The target is a glutaredoxin-like protein from Moesziomyces.

Target sequence: MATKKGAFLTASIDTMIPSLRLLSAQTGRVFKLTLYTGTDCQLCDVMRNEIATAAQHVPLTLATYNIRDDSLDDVHYWRRKYQYDIPVLHLDGQEIFRHRLKAAELVAKLQHARNEK

Starting nanobody, numbered sequentially along the chain: QVQLVESGGGSVQAGGSLRLSCAASGTTLSNATMGWFRQAPGKEREGVAALKGYNGKTYYADSVKGRFTVSLDNAKNTVYLQMNSLKPEDTALYYCAATYPVIRYYLDEEFYDYWGQGTQVTVSA

Folding the sequences together gives this model.
Amino acid sequence: MATKKGAFLTASIDTMIPSLRLLSAQTGRVFKLTLYTGTDCQLCDVMRNEIATAAQHVPLTLATYNIRDDSLDDVHYWRRKYQYDIPVLHLDGQEIFRHRLKAAELVAKLQHARNEK
Amino acid sequence: QVQLVESGGGSVQAGGSLRLSCAASGTTLSNATMGWFRQAPGKEREGVAALKGYNGKTYYADSVKGRFTVSLDNAKNTVYLQMNSLKPEDTALYYCAATYPVIRYYLDEEFYDYWGQGTQVTVSA
Repeated sequence: MATKKGAFLTASIDTMIPSLRLLSAQTGRVFKLTLYTGTDCQLCDVMRNEIATAAQHVPLTLATYNIRDDSLDDVHYWRRKYQYDIPVLHLDGQEIFRHRLKAAELVAKLQHARNEK
Repeated sequence: QVQLVESGGGSVQAGGSLRLSCAASGTTLSNATMGWFRQAPGKEREGVAALKGYNGKTYYADSVKGRFTVSLDNAKNTVYLQMNSLKPEDTALYYCAATYPVIRYYLDEEFYDYWGQGTQVTVSA
């Protein structure tokens, strides 16, 4: 069975993150991110690439939610909320960035969040 | 860092009521799908109730429909499970769980990323 979260958003969330498990210097916390994205969204593709770069430096997992995919449950709620603002990135259900992001900014944000708990 | 802390478990005679609480920190439950799960000794963990924080929709296992109610207090970032008309077969360790977002199968533990440590509920005949 395809991953139940990935069946609507991506083929595999873990494809972007498996290398994190190989880093012996990890401090232990793995950050769980959700990216609200859309089909045919170039800014979304750019942000996704920046997140992948950040993942080389900070252990994280990324789930994606495509607000332009009408087959997803509750998609109209998230489309109404974010349709003019994608990409929108959440850490543990709280928005941390929208529109644009550089990998270094994300790394810094996650390292700061680790220190504040 | 997300923490879910259950409380309110205990012992009660059949027919009684208990209210479980799950206080969350490091996350906003109004964006989450929340679930209550339970595991009786020697059995697999099973979904009991779920609630979508952003629209208030609820889901219940057939075995608890009409007896259990899940609710959210956004101001306290706390989800509750009100358990009425308790039966001995409700005896279990009860877990709170949360995830973002959930596509389907709201009572399926595979979709939940965050878990509490559980609170024991024991119902005597």

All structures and binding outcomes described here are computed predictions, not measurements.

## Mutant 1

N31R/Y100P/I103P is strongly disfavored by the calculation relative to the starting design, the first template, and cannot be placed reliably. In the template, CDR1 residue N31 hydrogen-bonds to the backbone of target G93, while in CDR3, Y100 lies against target D92 and G93, and I103 against target K5. Losing the aromatic ring or constraining CDR3 with prolines could be responsible.

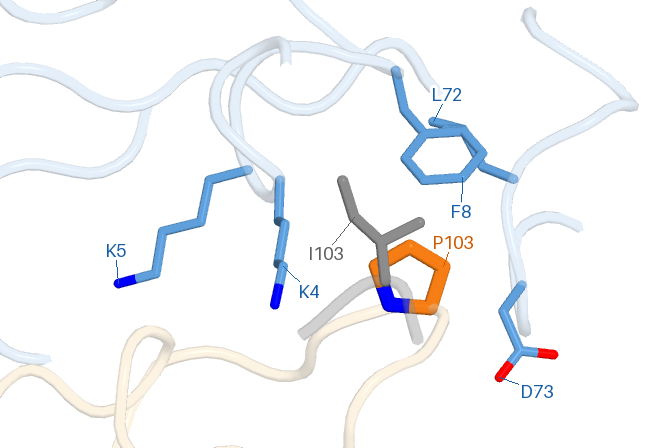
I103P, overlaid on the template pose near target K4, K5 and F8, with the old side chain gray, the new one orange and target residues blue. Dashes in these pictures mark polar contacts in a single prediction; the text counts only contacts that most of the models share.

## Mutant 2

With N31S/P101V/F111W, computed binding goes down and the pose becomes uncertain. Serine may be too short for N31's hydrogen bond. The other mutations alter CDR3 residues that meet target Y65 (P101) and K4 (F111).

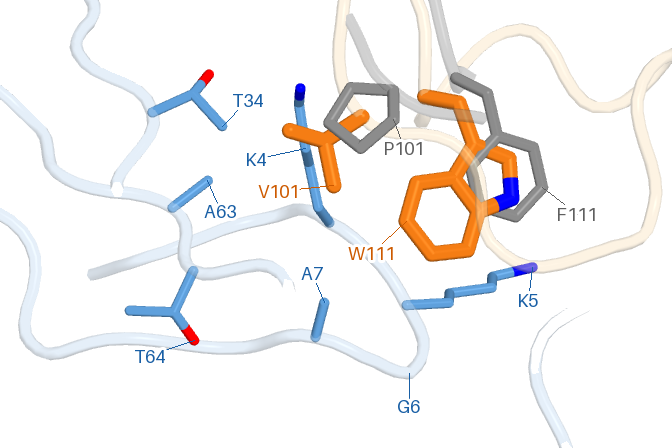
F111W and P101V near target K4, K5, T34 and A63.

## Mutant 3

R104F/Y106I, in CDR3, is less likely to bind, by the model, and yields no dependable pose. R104 only grazes target S71, but Y106 hydrogen-bonds to target D73. Isoleucine has no hydroxyl to offer that carboxylate, a plausible cost.

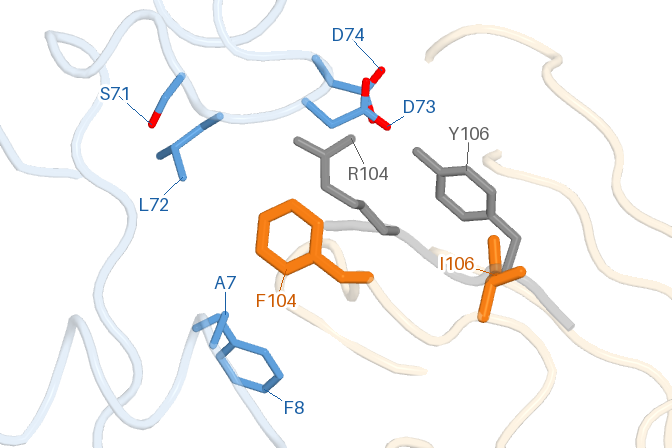
R104F and Y106I near target S71, L72 and D73.

## Mutant 4

The modelled interface deteriorates sharply with G26Y/T27Y/T99F, leaving no credible placement. In CDR1, T27 hydrogen-bonds to the backbone of target D92 and G26 skims target D92 and Q94, so large rings may crowd a close approach. T99, in CDR3, has no stable contact to lose.

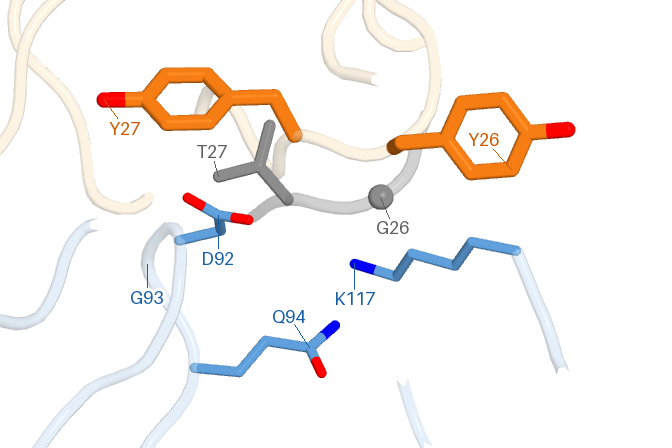
T27Y and G26Y near target D92, G93 and Q94.

## Mutant 5

Y100F/P101N is favored by the calculation and becomes the template. F100 keeps the contact with target D92 and G93, suggesting that the tyrosine hydroxyl is dispensable. N101 trades proline's contact with target Y65 for a hydrogen bond to T34 and contact with A63, both on target strands. Its amide offers polar bonding that proline cannot, which may explain the gain, although neither mutation is tested alone.

Elsewhere, binder N31 settles against target G93 and binder Y114 against target D92, while binder D113 loses its backbone hydrogen bond to target K32.

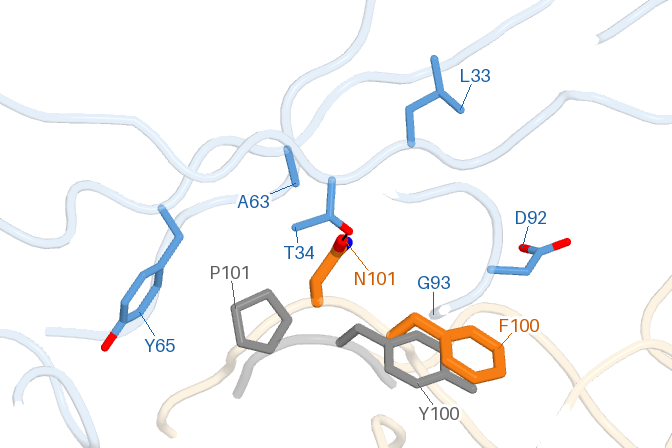
Y100F and P101N near target T34, A63, Y65, D92 and G93.

## Mutant 6

Computed binding goes down for Y54W/N101S. In CDR2, W54 still covers target D74 and the helical Y77 and W78, but lacks tyrosine's hydrogen bond to D74. The shorter S101 loses the bond to target T34 and scarcely reaches A63. Binder Y114 also stops resting on target D92. These losses apparently outweigh a new salt bridge from binder D113 to target K32.

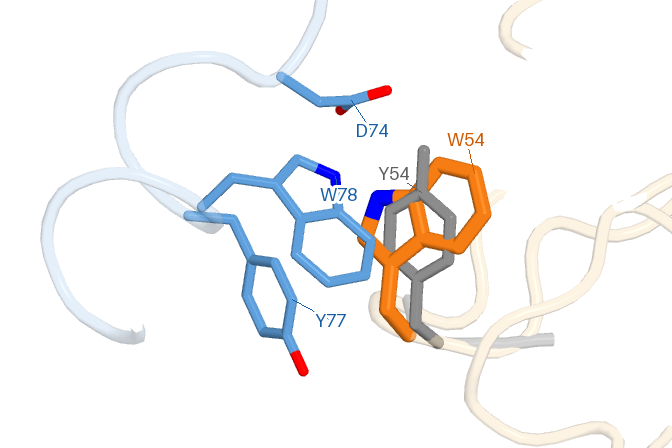
Y54W beside target D74, Y77 and W78.

## Mutant 7

F100V/V102I is much less likely to bind, by the model, and its pose is unresolved. Valine probably cannot cover target D92 and G93 as the flat F100 ring does. Isoleucine also adds bulk where V102 meets target Y65 and W78.

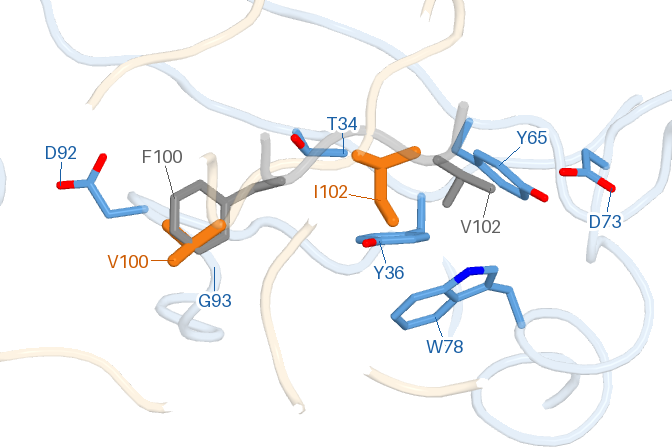
V102I and F100V near target Y65, W78, D92 and G93.

## Mutant 8

For N31G/Y54R/Y106W, computed binding drops steeply and no trustworthy pose emerges. The mutations replace side chains that hydrogen-bond to target G93, D74 and D73, respectively. Arginine could in principle pair with D74, but may substitute poorly for a ring against target Y77 and W78.

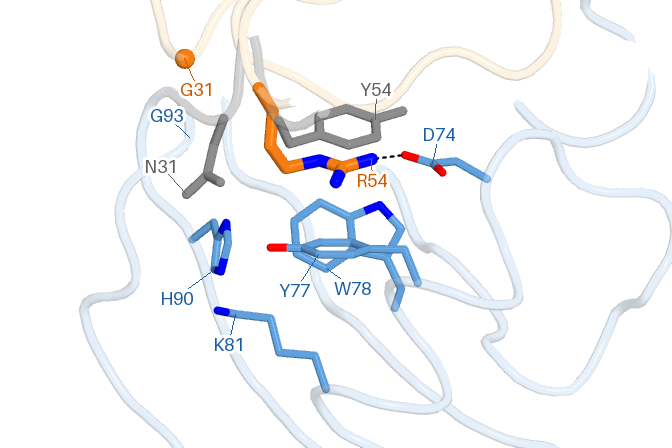
Y54R and N31G near target D74, Y77, W78 and G93.

## Mutant 9

The calculation strongly disfavors N55D/F100I/Y114Q and finds no settled pose. N55, in CDR2, hydrogen-bonds to target D74, which aspartate would likely repel. The mutant also loses the F100 ring and that of Y114, a CDR3 residue that lies along target K32 and D92 and hydrogen-bonds to the latter.

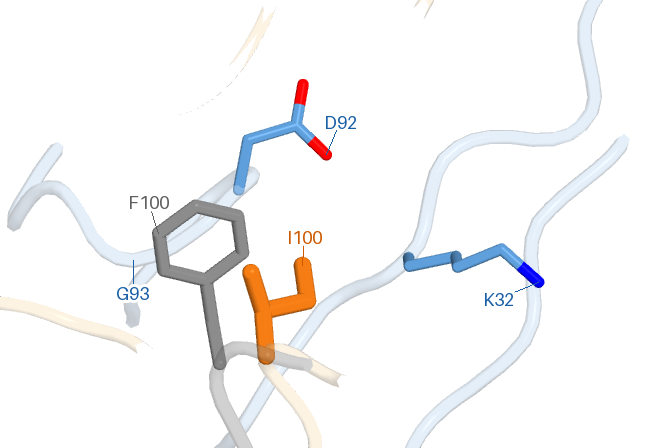
F100I near target K32, D92 and G93.

## Mutant 10

With T28M/I103M, the modelled interface deteriorates. Before and after, residue 28 in CDR1 only brushes target Q94, and residue 103 target D73. Binder Y114 no longer rests on target D92, but the contacts otherwise explain little.

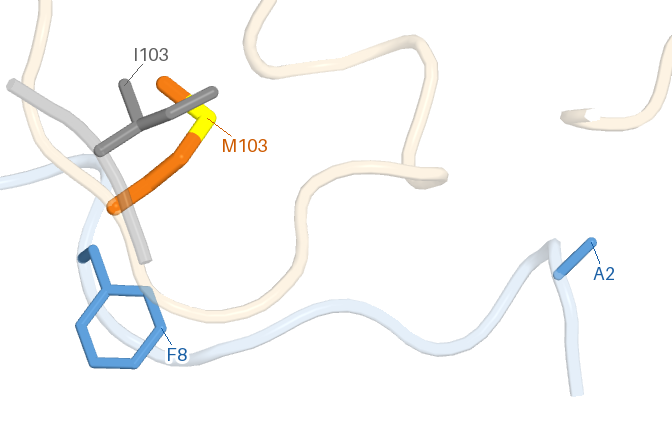
I103M near target A2 and F8.

## Mutant 11

F100P/V102G/R104Y is far less likely to bind, by the model, and has no reliable pose. R104 has no persistent contact in the template. The likelier costs are the F100 ring over target D92 and G93 and the V102 side chain against target Y65 and W78.

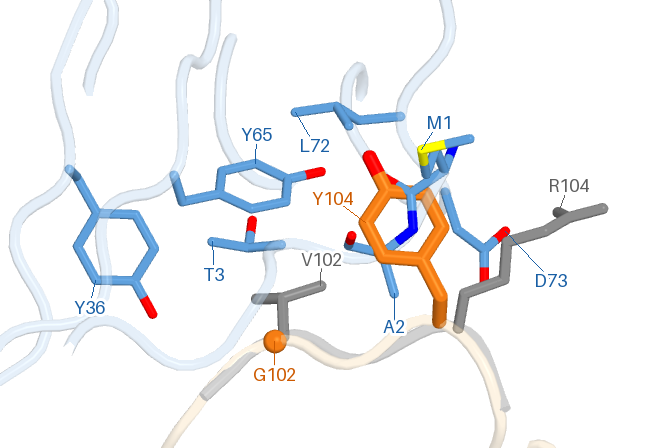
R104Y and V102G, overlaid on the template pose near target Y36, Y65 and D73.

## Mutant 12

I103V/Y105F/D113S, all in CDR3, is disfavored by the calculation. V103 loses a faint contact with target D73, residue 105 stays unengaged, and S113 still touches target K32, though without a complementary charge.

The pose shifts: binder N31 gains contact with target W78 but no longer lies against G93, and binder V102 reaches target L72. Binder Y54 loses its hydrogen bond to target D74 and its contact with W78, which may account for the decline.

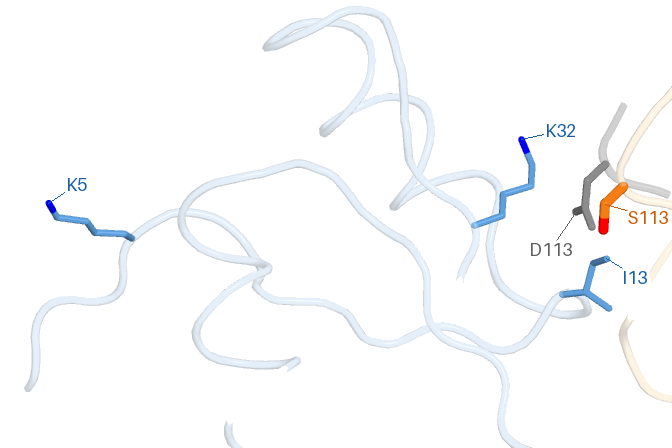
D113S near target K5, I13 and K32.

## Mutant 13

The modelled interface improves with T33I/V102P/Y105K, which becomes the template. P102 keeps valine's contact with target Y65 but gives up W78, and the pose shifts. Neither residue 33, in CDR1, nor residue 105 contacts the target steadily before or after. The contacts do not explain the gain; proline may stiffen CDR3 in a suitable shape, but no mutation can be credited individually.

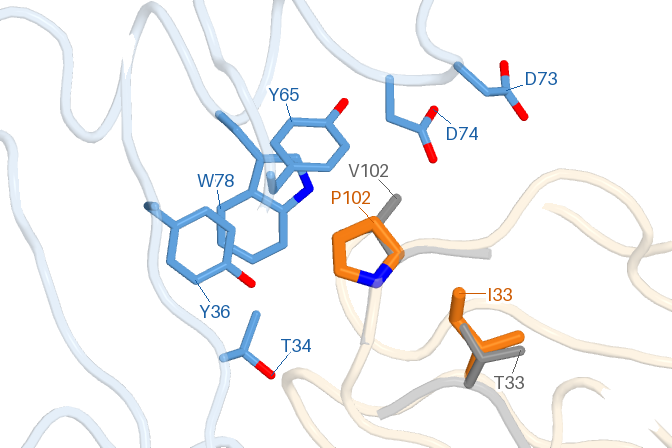
V102P and T33I near target T34, Y65 and W78.

## Mutant 14

Computed binding goes down with D108R/F111S. Neither CDR3 position has a lasting target contact in template or mutant, yet the pose moves and binder T27 and T28 lose their hydrogen bonds to target Q94. The effect may be indirect, through the shape of the loop.

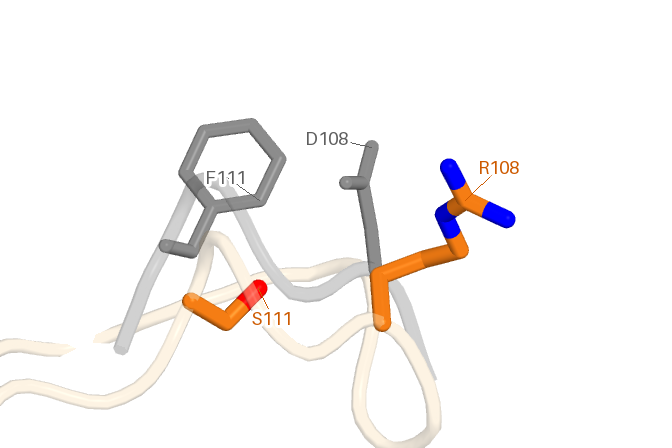
F111S and D108R, with no target residue close enough to draw.

## Mutant 15

F100Y/Y106R/Y114M is strongly disfavored by the calculation. Y100 keeps its contacts and adds a backbone hydrogen bond to target T34, and R106 turns the hydrogen bond with target D73 into a salt bridge. However, M114 retains only the contact with target K32, losing D92.

As the pose shifts, framework residue V2 also leaves target D92, and binder T27 loses its hydrogen bonds to target D92 and Q94. The new polar contacts apparently cannot compensate for releasing this patch.

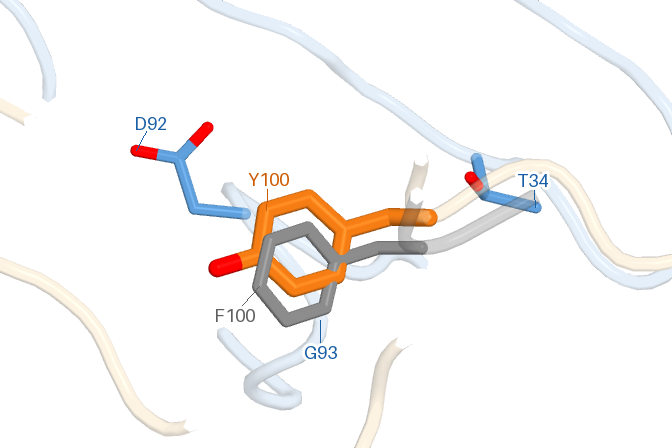
F100Y near target T34, D92 and G93.

## Mutant 16

I103V/F111S is less likely to bind, by the model. V103 loses the marginal contact with target D73, residue 111 remains without a steady partner, and binder T27 loses its hydrogen bond to target Q94. That bond also disappears in mutant 14, which shares F111S, hinting that F111 supports the binding geometry indirectly.

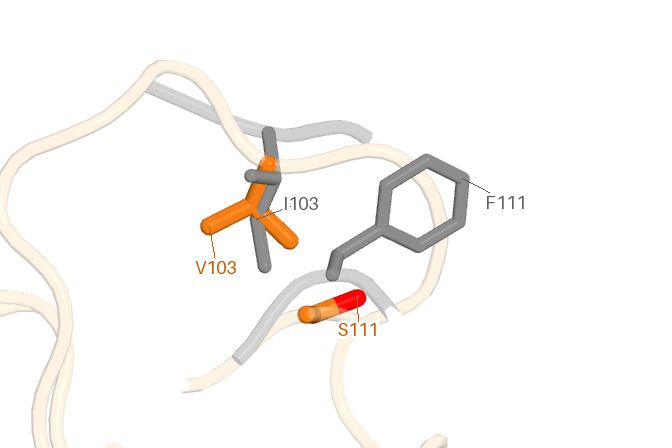
I103V and F111S, with no target residue within drawing range.

## Final design and target preferences

The best design is mutant 13, which carries T33I/Y100F/P101N/V102P/Y105K. Its predicted binding is much better than that of the starting design, and its modelled interface is moderately confident.

Final sequence: QVQLVESGGGSVQAGGSLRLSCAASGTTLSNAIMGWFRQAPGKEREGVAALKGYNGKTYYADSVKGRFTVSLDNAKNTVYLQMNSLKPEDTALYYCAATFNPIRKYLDEEFYDYWGQGTQVTVSA

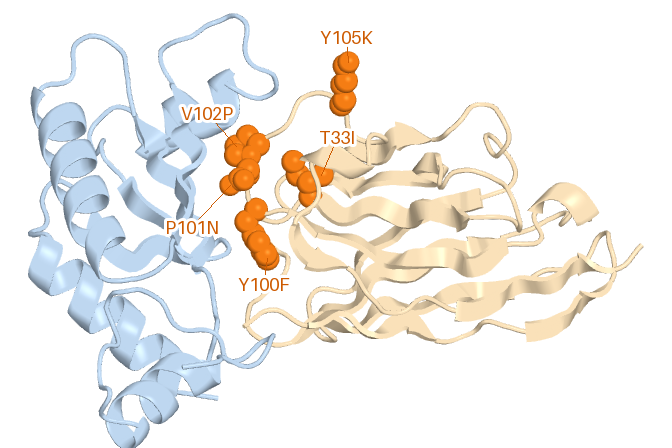
The final complex, with the target pale blue, the binder pale orange and side chains that differ from the start as orange spheres.

The predictions favor a binder that holds three target patches. At D92, G93 and Q94, they favor an aromatic ring at binder position 100, small polar T27, T28 and N31, and framework V2, with Y114 bridging target D92 and K32. At D73, D74, Y77 and W78, they favor positively charged K52 and the hydrogen-bond donors Y54, N55 and Y106, with the Y54 ring against the target helix. On the strands bearing T34, A63 and Y65, they favor an amide at binder position 101 and a compact nonpolar residue, such as proline, at 102.

Mutants with nonaromatic residues at binder positions 100 or 114, bulky rings at 26 and 27, negative charge facing target D74, or replacements of Y54 or Y106 all fare worse in the calculation. So do those that alter I103 or F111, despite little direct contact in the final design. Because every mutant combines mutations, these preferences remain inferences.